# Side-chain replacements in a minibinder against a Lactobacillaceae response regulator

The target is a response regulator from Lactobacillaceae, possibly a single domain of it.

Target sequence: MFPIYLLEDDSKQRANFAAIIKNTIMIHDLAMGLICETDNSQTLMNFVDQTHQGLFFLDMQIGKQKDEGLSTAMKIREQIVGAQIVFITTHDELSILTLERKVSPLDYILKDKGLDNIKQNIIEDILKVNDLLKSDEYKRENMFNYHIGTQYYSIPISEIIYLSTSKLNPHRVTLITKTKRPNLSAI

Starting minibinder: SEKEEIIRRLLGDLIAVIEELKKNGIDEESRDFLKQERISLLEELFENGGDFEEIKRYYEYFKRNL

Computed backbone of the complex, before any changes:
């Protein structure tokens, strides 16, 4: 299940955006879930520490900090290279900072254009991420590739529990995965 | 109310589409058509003010049991 996260400090807007996300997931039968909807960036970051992927809907301003969402996005990008980040905000003037800080957001949605516009853009962004998940290129970015001799193997990064070296044979790497696979135990 | 009657009709239509999708031997073109009908019915349900948790319970129940 691909995780979606929402950071928004206004409780009514947070409820509206969360409903749009949940409805979209159900309507399109997506293998996704809204894991976190919060008004607190640290609550969101607690999930980020435990995940390797996600779609993040962030308000730029939380409380009095006009760029709290940008700071959060920078932390997410640092920890999750492939993270998909969407800003939903009133602050058109802050969009240039996403370029300067190299956040590379998927979208920048202005609240000023009304709830119907926000809804349409949220739906489009979720469906775009779903299409990326289906593409071979996106699957390759979330896959760990390795070889044993001349044979090449590919596993989802989510299947990897750990990689370690052996004290007895330091040039050998041990790969442990969640699902036992016949050709993976030989590294 | 008129909205409640519309929602009830749409739920009935949704159940029928789910039932057809679960039948063995449907071809891929028919499956794609039925999936689009399902999307449209769910969109219409939410546009008419259908309750998310109620629709979810019906949808999950019939997906599992049909």
């Amino acid at each position: 299940m691909f995780p979606i996260y929402l950071l928004e400090d206004d409780s009514k807007q947070r409820a509206n955006f969360a409903a749009i996300i949940k409805n979209t997931i159900m309507i399109h039968d997506l293998a996704m879930g809204l894991i976190c909807e919060t008004d607190n960036s640290q609550t969101l970051m607690n999930f980020v520490d435990q995940t390797h992927q996600g779609l993040f809907f962030l308000d730029m301003q939380i409380g009095k900090q006009k760029d709290e969402g940008l700071s959060t996005a920078m932390k997410i990008r640092e920890q999750i290279v492939g993270a998909q980040i969407v800003f939903i905000t009133t602050h058109d003037e802050l969009s240039i900072l996403t370029l300067e800080r190299k956040v590379s957001p998927l979208d920048y949605i202005l609240k000023d254009k009304g709830l119907d516009n926000i809804k349409q853009n949220i739906i489009e962004d979720i469906l775009k991420v779903n299409d990326l998940l289906k593409s071979d290129e996106y699957k390759r970015e979330n896959m760990f590739n390795y070889h044993i001799g001349t044979q090449y193997y590919s596993i989802p990064i989510s299947e990897i529990i750990y990689l370690s070296t052996s004290k007895l044979n330091p040039h050998r790497v041990t790969l442990i995965t969640k699902t036992k696979r016949p050709n993976l135990s030989a590294i | 109310s008129e909205k409640e009657e519309i929602i009830r009709r749409l739920l009935g239509d949704l159940i029928a589409v789910i039932e057809e999708l679960k039948k063995n031997g449907i071809d891929e073109e028919s499956r794609d058509f039925l999936k689009q009908e399902r999307i449209s019915l769910l969109e219409e349900l939410f546009e008419n003010g259908g309750d998310f948790e109620e629709i979810k319970r019906y949808y999950e129940y019939f997906k599992r049991n049909l």

All structures and binding effects described here are computational predictions, and none has been measured.

## F52L

The starting sequence is the first working design, against which a variant is compared. Its F52, in helix 3, rests against the target's K22, N23 and M26, and this variant puts leucine there.

The replacement is expected to reduce affinity greatly, and it is dropped. The model no longer places the binder on the target with confidence. Leucine is hydrophobic but smaller than phenylalanine and not flat, which suggests that covering these three residues takes a broad ring.

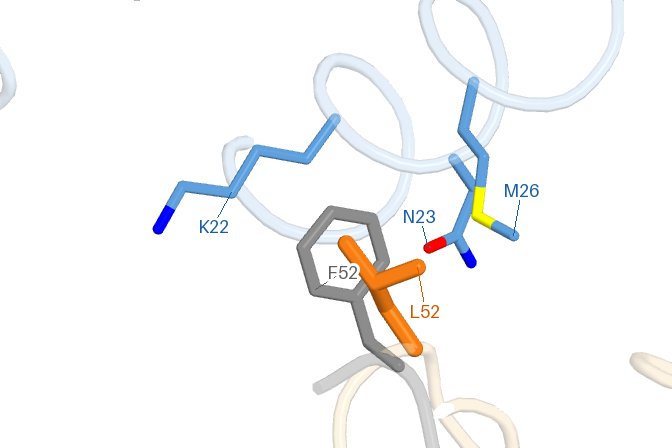
F52L beside target K22, N23 and M26, with the old side chain in gray, the new one in orange and the target's residues in blue. The close-ups each come from a single predicted structure, whose polar contacts are dashed; the description keeps to bonds found in a majority of the models.

## F46Y and F52E

Binder F46, in helix 2, lies against target N23, M26 and I27, next to the patch that F52 covers. F46 gains a hydroxyl, while F52 becomes an acid.

By the score, this variant is far inferior, and neither replacement is kept. No reliable binding mode emerges. Glutamate might seem a good partner for target K22, but it gives up the ring beside M26. That loss could be enough, so the effect of F46Y remains unknown.

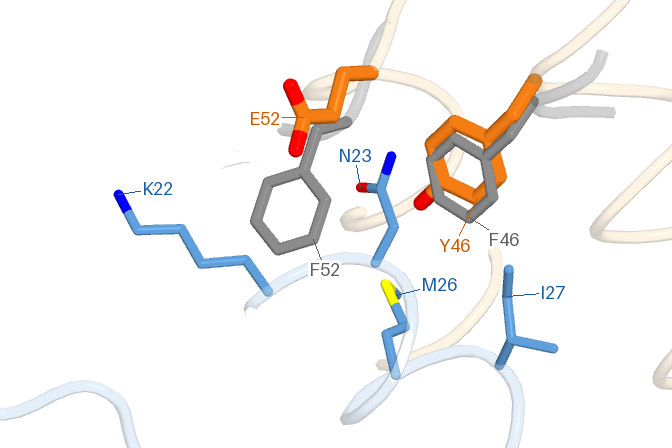
F46Y and F52E with target K22, N23, M26 and I27.

## F52Y and Y59H

Here F52 becomes tyrosine, and Y59, a helix 3 residue that only grazes target M26 and D29, becomes the smaller histidine.

The pair is expected to enhance affinity, and both enter the working design. Y52 retains the contacts with K22, N23 and M26, probably because the ring is preserved, while H59 just brushes M26. Elsewhere, binder R38 gains a hydrogen bond to the backbone of target I27, and binder I55 largely withdraws from M26. The credit cannot be divided from this comparison.

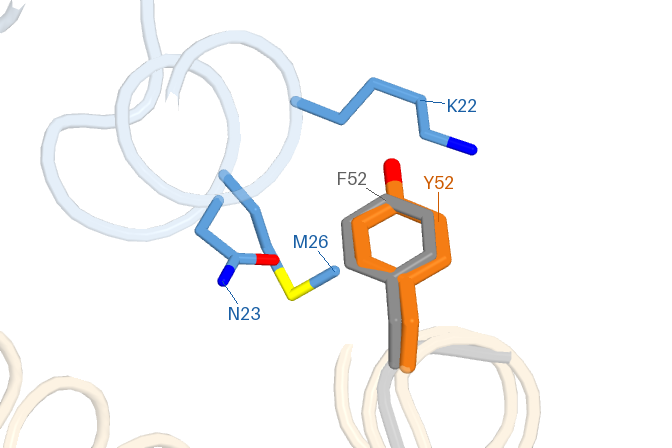
F52Y with target K22, N23 and M26.

## L42W and E43M

These replacements are neighbors in binder helix 2, where L42 touches target M26 and I27, and E43 touches I27.

The result is far inferior to the working design, which stays as it is. The binder's position becomes uncertain. Tryptophan may be too bulky for the space beside M26 and I27, although the loss of glutamate could also contribute.

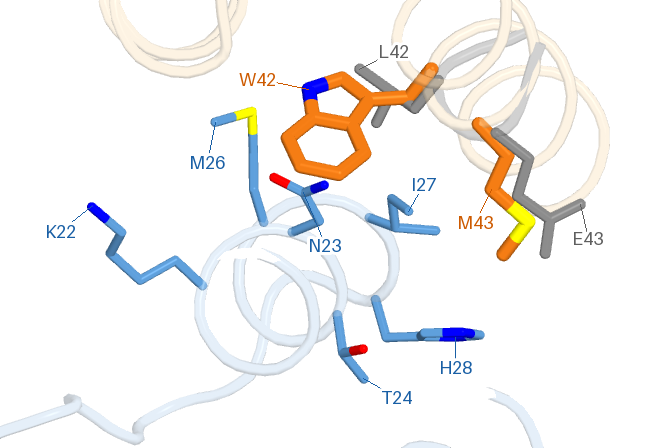
L42W and E43M, overlaid on the earlier design's pose, with target K22, N23, T24, M26, I27 and H28.

## I39L and Y52K

Binder I39, in helix 2, contacts target I27 and H28. It changes to its isomer leucine, while lysine takes over from Y52 against K22, N23 and M26.

A large reduction in affinity is predicted, so the pair is discarded. There is no trustworthy complex to inspect. Lysine removes the ring and would bring a positive charge near target K22, either of which could hurt. I39L cannot be judged separately.

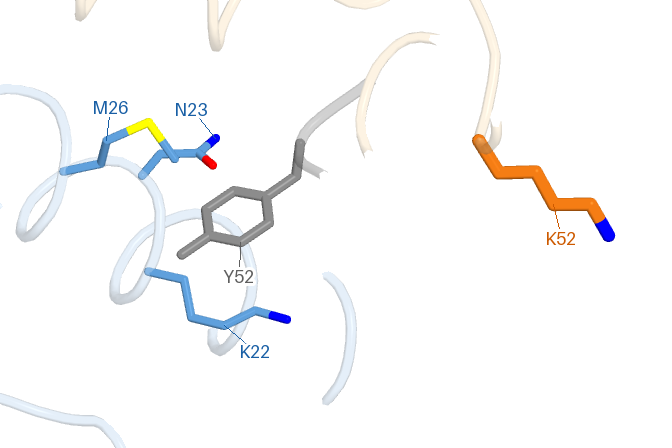
Y52K, superimposed on the earlier design's pose, with target K22, N23 and M26.

## R38Y and I55F

Aromatic rings replace binder R38, which hydrogen-bonds to the backbone of target I27, and binder I55, which sits at the fringe of M26.

The score makes this variant much inferior, and it is set aside. The prediction settles on no convincing arrangement. Tyrosine may be unable to reproduce arginine's hydrogen bond, and phenylalanine may crowd the space near M26.

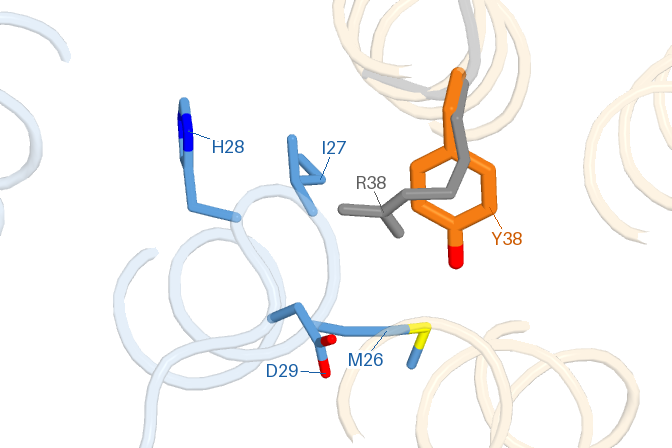
R38Y, laid over the earlier design's pose, with target M26, I27, H28 and D29.

## L42E and Y52S

Both binder residues touch target M26, with L42 also reaching I27 and Y52 reaching K22 and N23. Each receives a polar side chain.

Affinity is expected to fall sharply, and the working design is unchanged. The docking is too uncertain to assign contacts. Plausibly, a charge is costly against the nonpolar M26 and I27, and serine is too short to stand in for a ring.

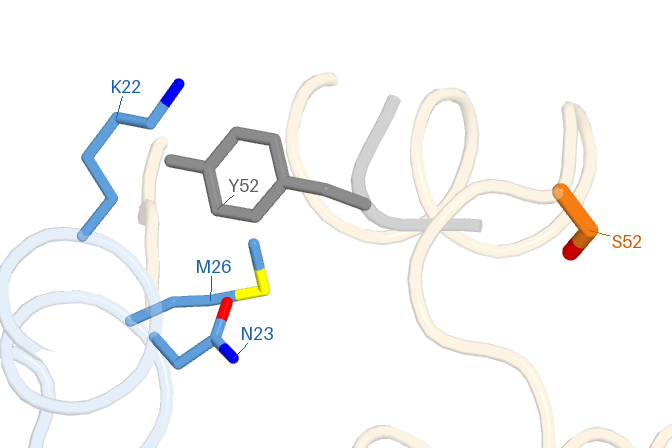
Y52S, overlaid on the earlier design's pose, with target K22, N23 and M26.

## L42I

This variant keeps the size and hydrophobicity of L42, the binder's contact with M26 and I27, but moves its branch closer to the backbone.

It is inferior by the score and is not retained. I42 touches I27 but loses M26. Binder I55 and H59 now settle against M26, and H59 against D29, evidently without compensating. Position 42 seems to need enough reach for both M26 and I27.

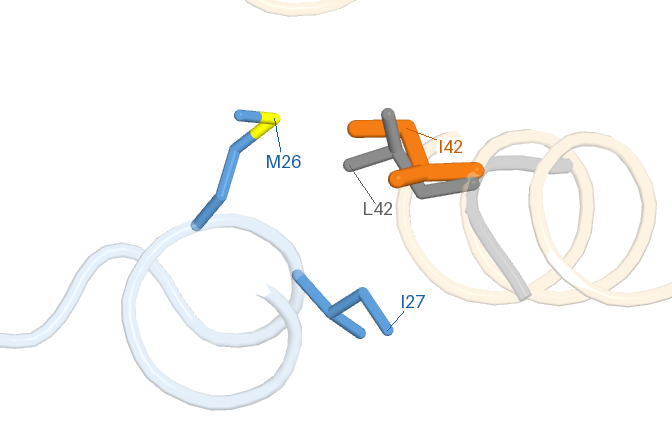
L42I with target M26 and I27.

## G50I and H59Y

Binder G50 lies in the loop between helices 2 and 3 and has no steady contact with the target. It becomes isoleucine, while H59, lightly touching target M26, returns to tyrosine.

This combination is expected to reduce affinity severely and is left behind. The model cannot confidently position the binder. Glycine permits backbone angles that isoleucine strongly disfavors, so the loop may be distorted, though tyrosine may share the blame.

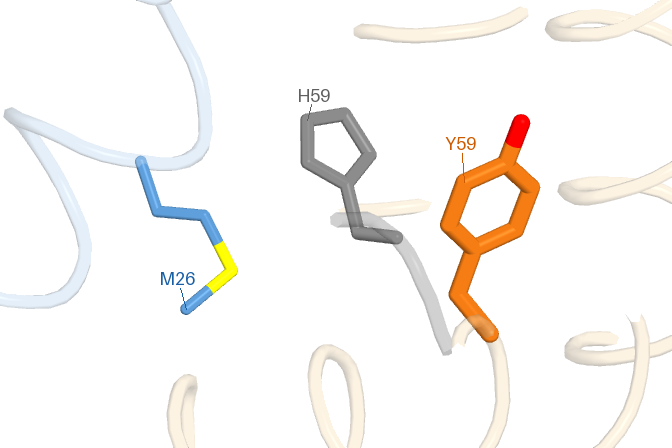
H59Y, superimposed on the earlier design's pose, with target M26.

## L42M

The leucine against target M26 and I27 now gives way to methionine, which is longer and unbranched.

The variant is far superior by the score and becomes the working design. M42 contacts both M26 and I27, and binder H59 comes to rest against M26 and D29. H59 makes these contacts with I42 too, so they alone cannot explain the gain. More likely, a slender, flexible, nonpolar chain fits this surface better than the branched, bulky or charged alternatives.

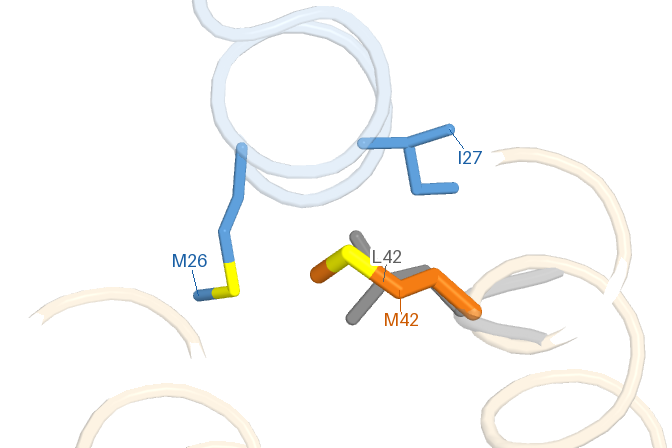
L42M with target M26 and I27.

## K35R

Binder K35, in helix 2, makes no lasting contact with the target. Arginine preserves its positive charge.

Predicted affinity is essentially unchanged, and the working design keeps lysine. R35 also finds no steady partner, consistent with a position outside the interface.

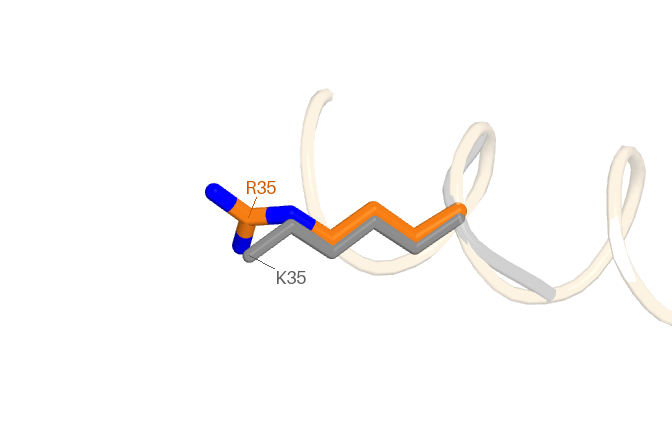
K35R, with no target residue near enough to be drawn.

## R57K and F62Y

Both replacements are conservative and lie in binder helix 3. R57 has no stable target contact, whereas F62 leans against target D29.

Together they are expected to enhance affinity, and both are carried forward. K57 still has no steady contact, and Y62 only skims D29. The contacts do not explain the gain, and neither replacement is tested alone.

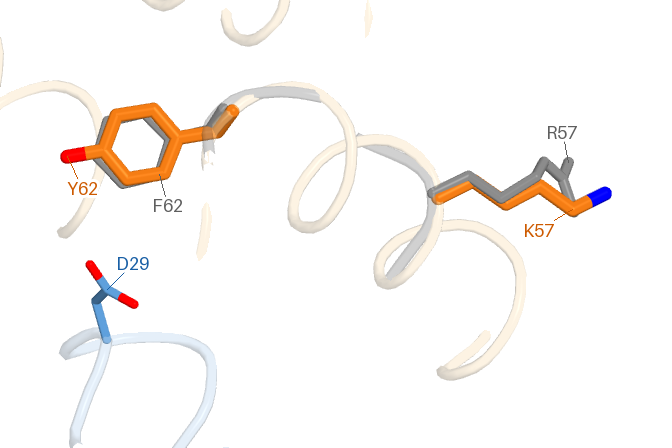
F62Y and R57K with target D29.

## E43M and H59L

Nonpolar side chains replace binder E43, which touches target I27, and binder H59, which spans M26 and D29.

By the score, the pair is greatly inferior, and it is not adopted. M43 still touches I27 and L59 still touches M26, but position 59 loses D29, and binder K63 no longer nestles against that aspartate. Leucine may be a poor neighbor for its charge, although E43M, present in an earlier poorly scoring pair, could also be responsible.

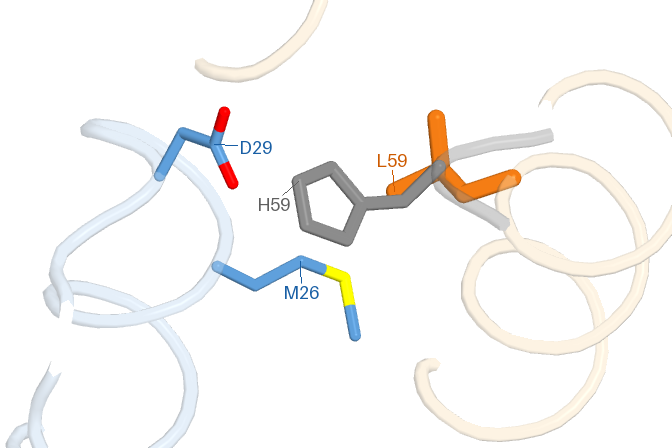
H59L with target M26 and D29.

## R38V

Short, nonpolar valine replaces binder R38, which hydrogen-bonds to the backbone of target I27.

A steep drop in affinity is expected, so arginine stays. V38 makes no steady target contact, and binder M42 and K56 both lose M26. H59 gains a hydrogen bond to the M26 backbone, apparently too little to compensate. Arginine's long reach and hydrogen-bond donors probably help seat the whole interface, which also fits the R38Y result.

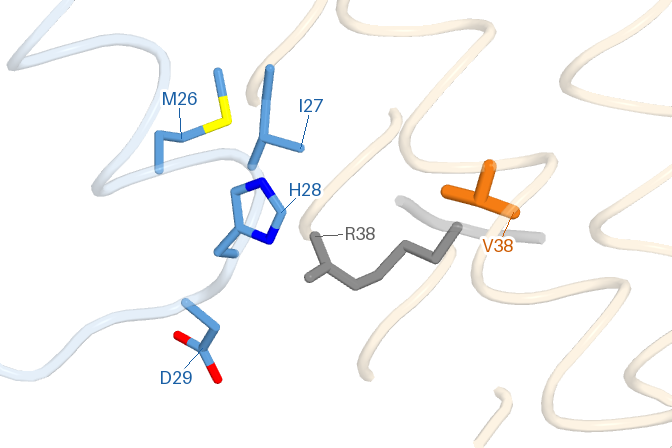
R38V with target M26, I27, H28 and D29.

## H59Y

Binder H59, lying against target M26 and D29, returns to tyrosine, this time with no accompanying replacement.

The variant is inferior by the score, and histidine is retained. Y59 touches D29 and forms a hydrogen bond with it, but gives up M26. An added hydrogen bond need not improve a design: the smaller polar ring may suit this position because it can lie against both residues.

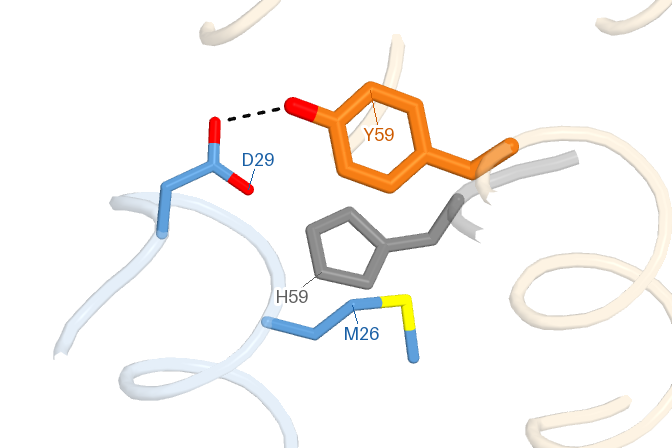
H59Y with target M26 and D29.

## The resulting design and what the predictions favor

The best design carries L42M, F52Y, R57K, Y59H and F62Y. It is far superior to the starting sequence by the score, and its interface is predicted with confidence.

Final minibinder: SEKEEIIRRLLGDLIAVIEELKKNGIDEESRDFLKQERISLMEELFENGGDYEEIKKYHEYYKRNL

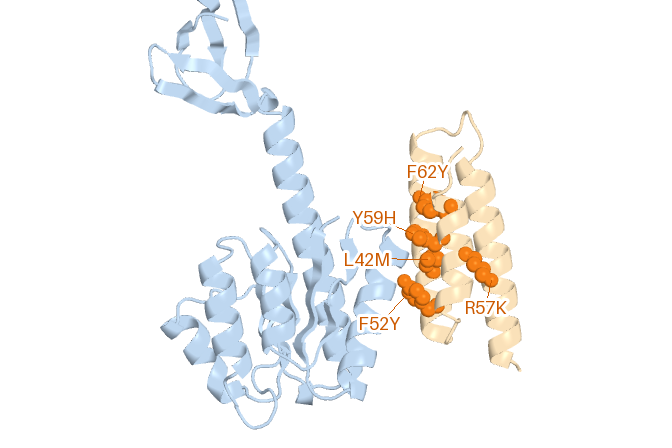
The whole final complex, with the target in pale blue, the binder in pale orange and side chains that differ from the start as orange spheres.

The predictions favor a binder whose helices 2 and 3 cover the target's hydrophobic M26 and I27. At binder position 42, flexible methionine does best, touching both. Position 52 favors an aromatic ring, tyrosine or phenylalanine, against K22 and M26. F46 covers N23, M26 and I27, with I39 and E43 beside I27 and K56 beside M26, although no variant tests these four individually.

Around this patch, the predictions favor polar side chains with a suitable reach: R38 hydrogen-bonding to the I27 backbone, and H59 spanning M26 and D29. Binder K63, never varied, adds a salt bridge to D29.

The clearest replacements to avoid are leucine at 52, isoleucine at 42, valine at 38 and tyrosine at 59, each expected to reduce affinity on its own. Evidence from paired replacements also argues, less firmly, against charged or very small residues at 52, tryptophan or glutamate at 42, methionine at 43, leucine at 59 and isoleucine in place of the loop's G50.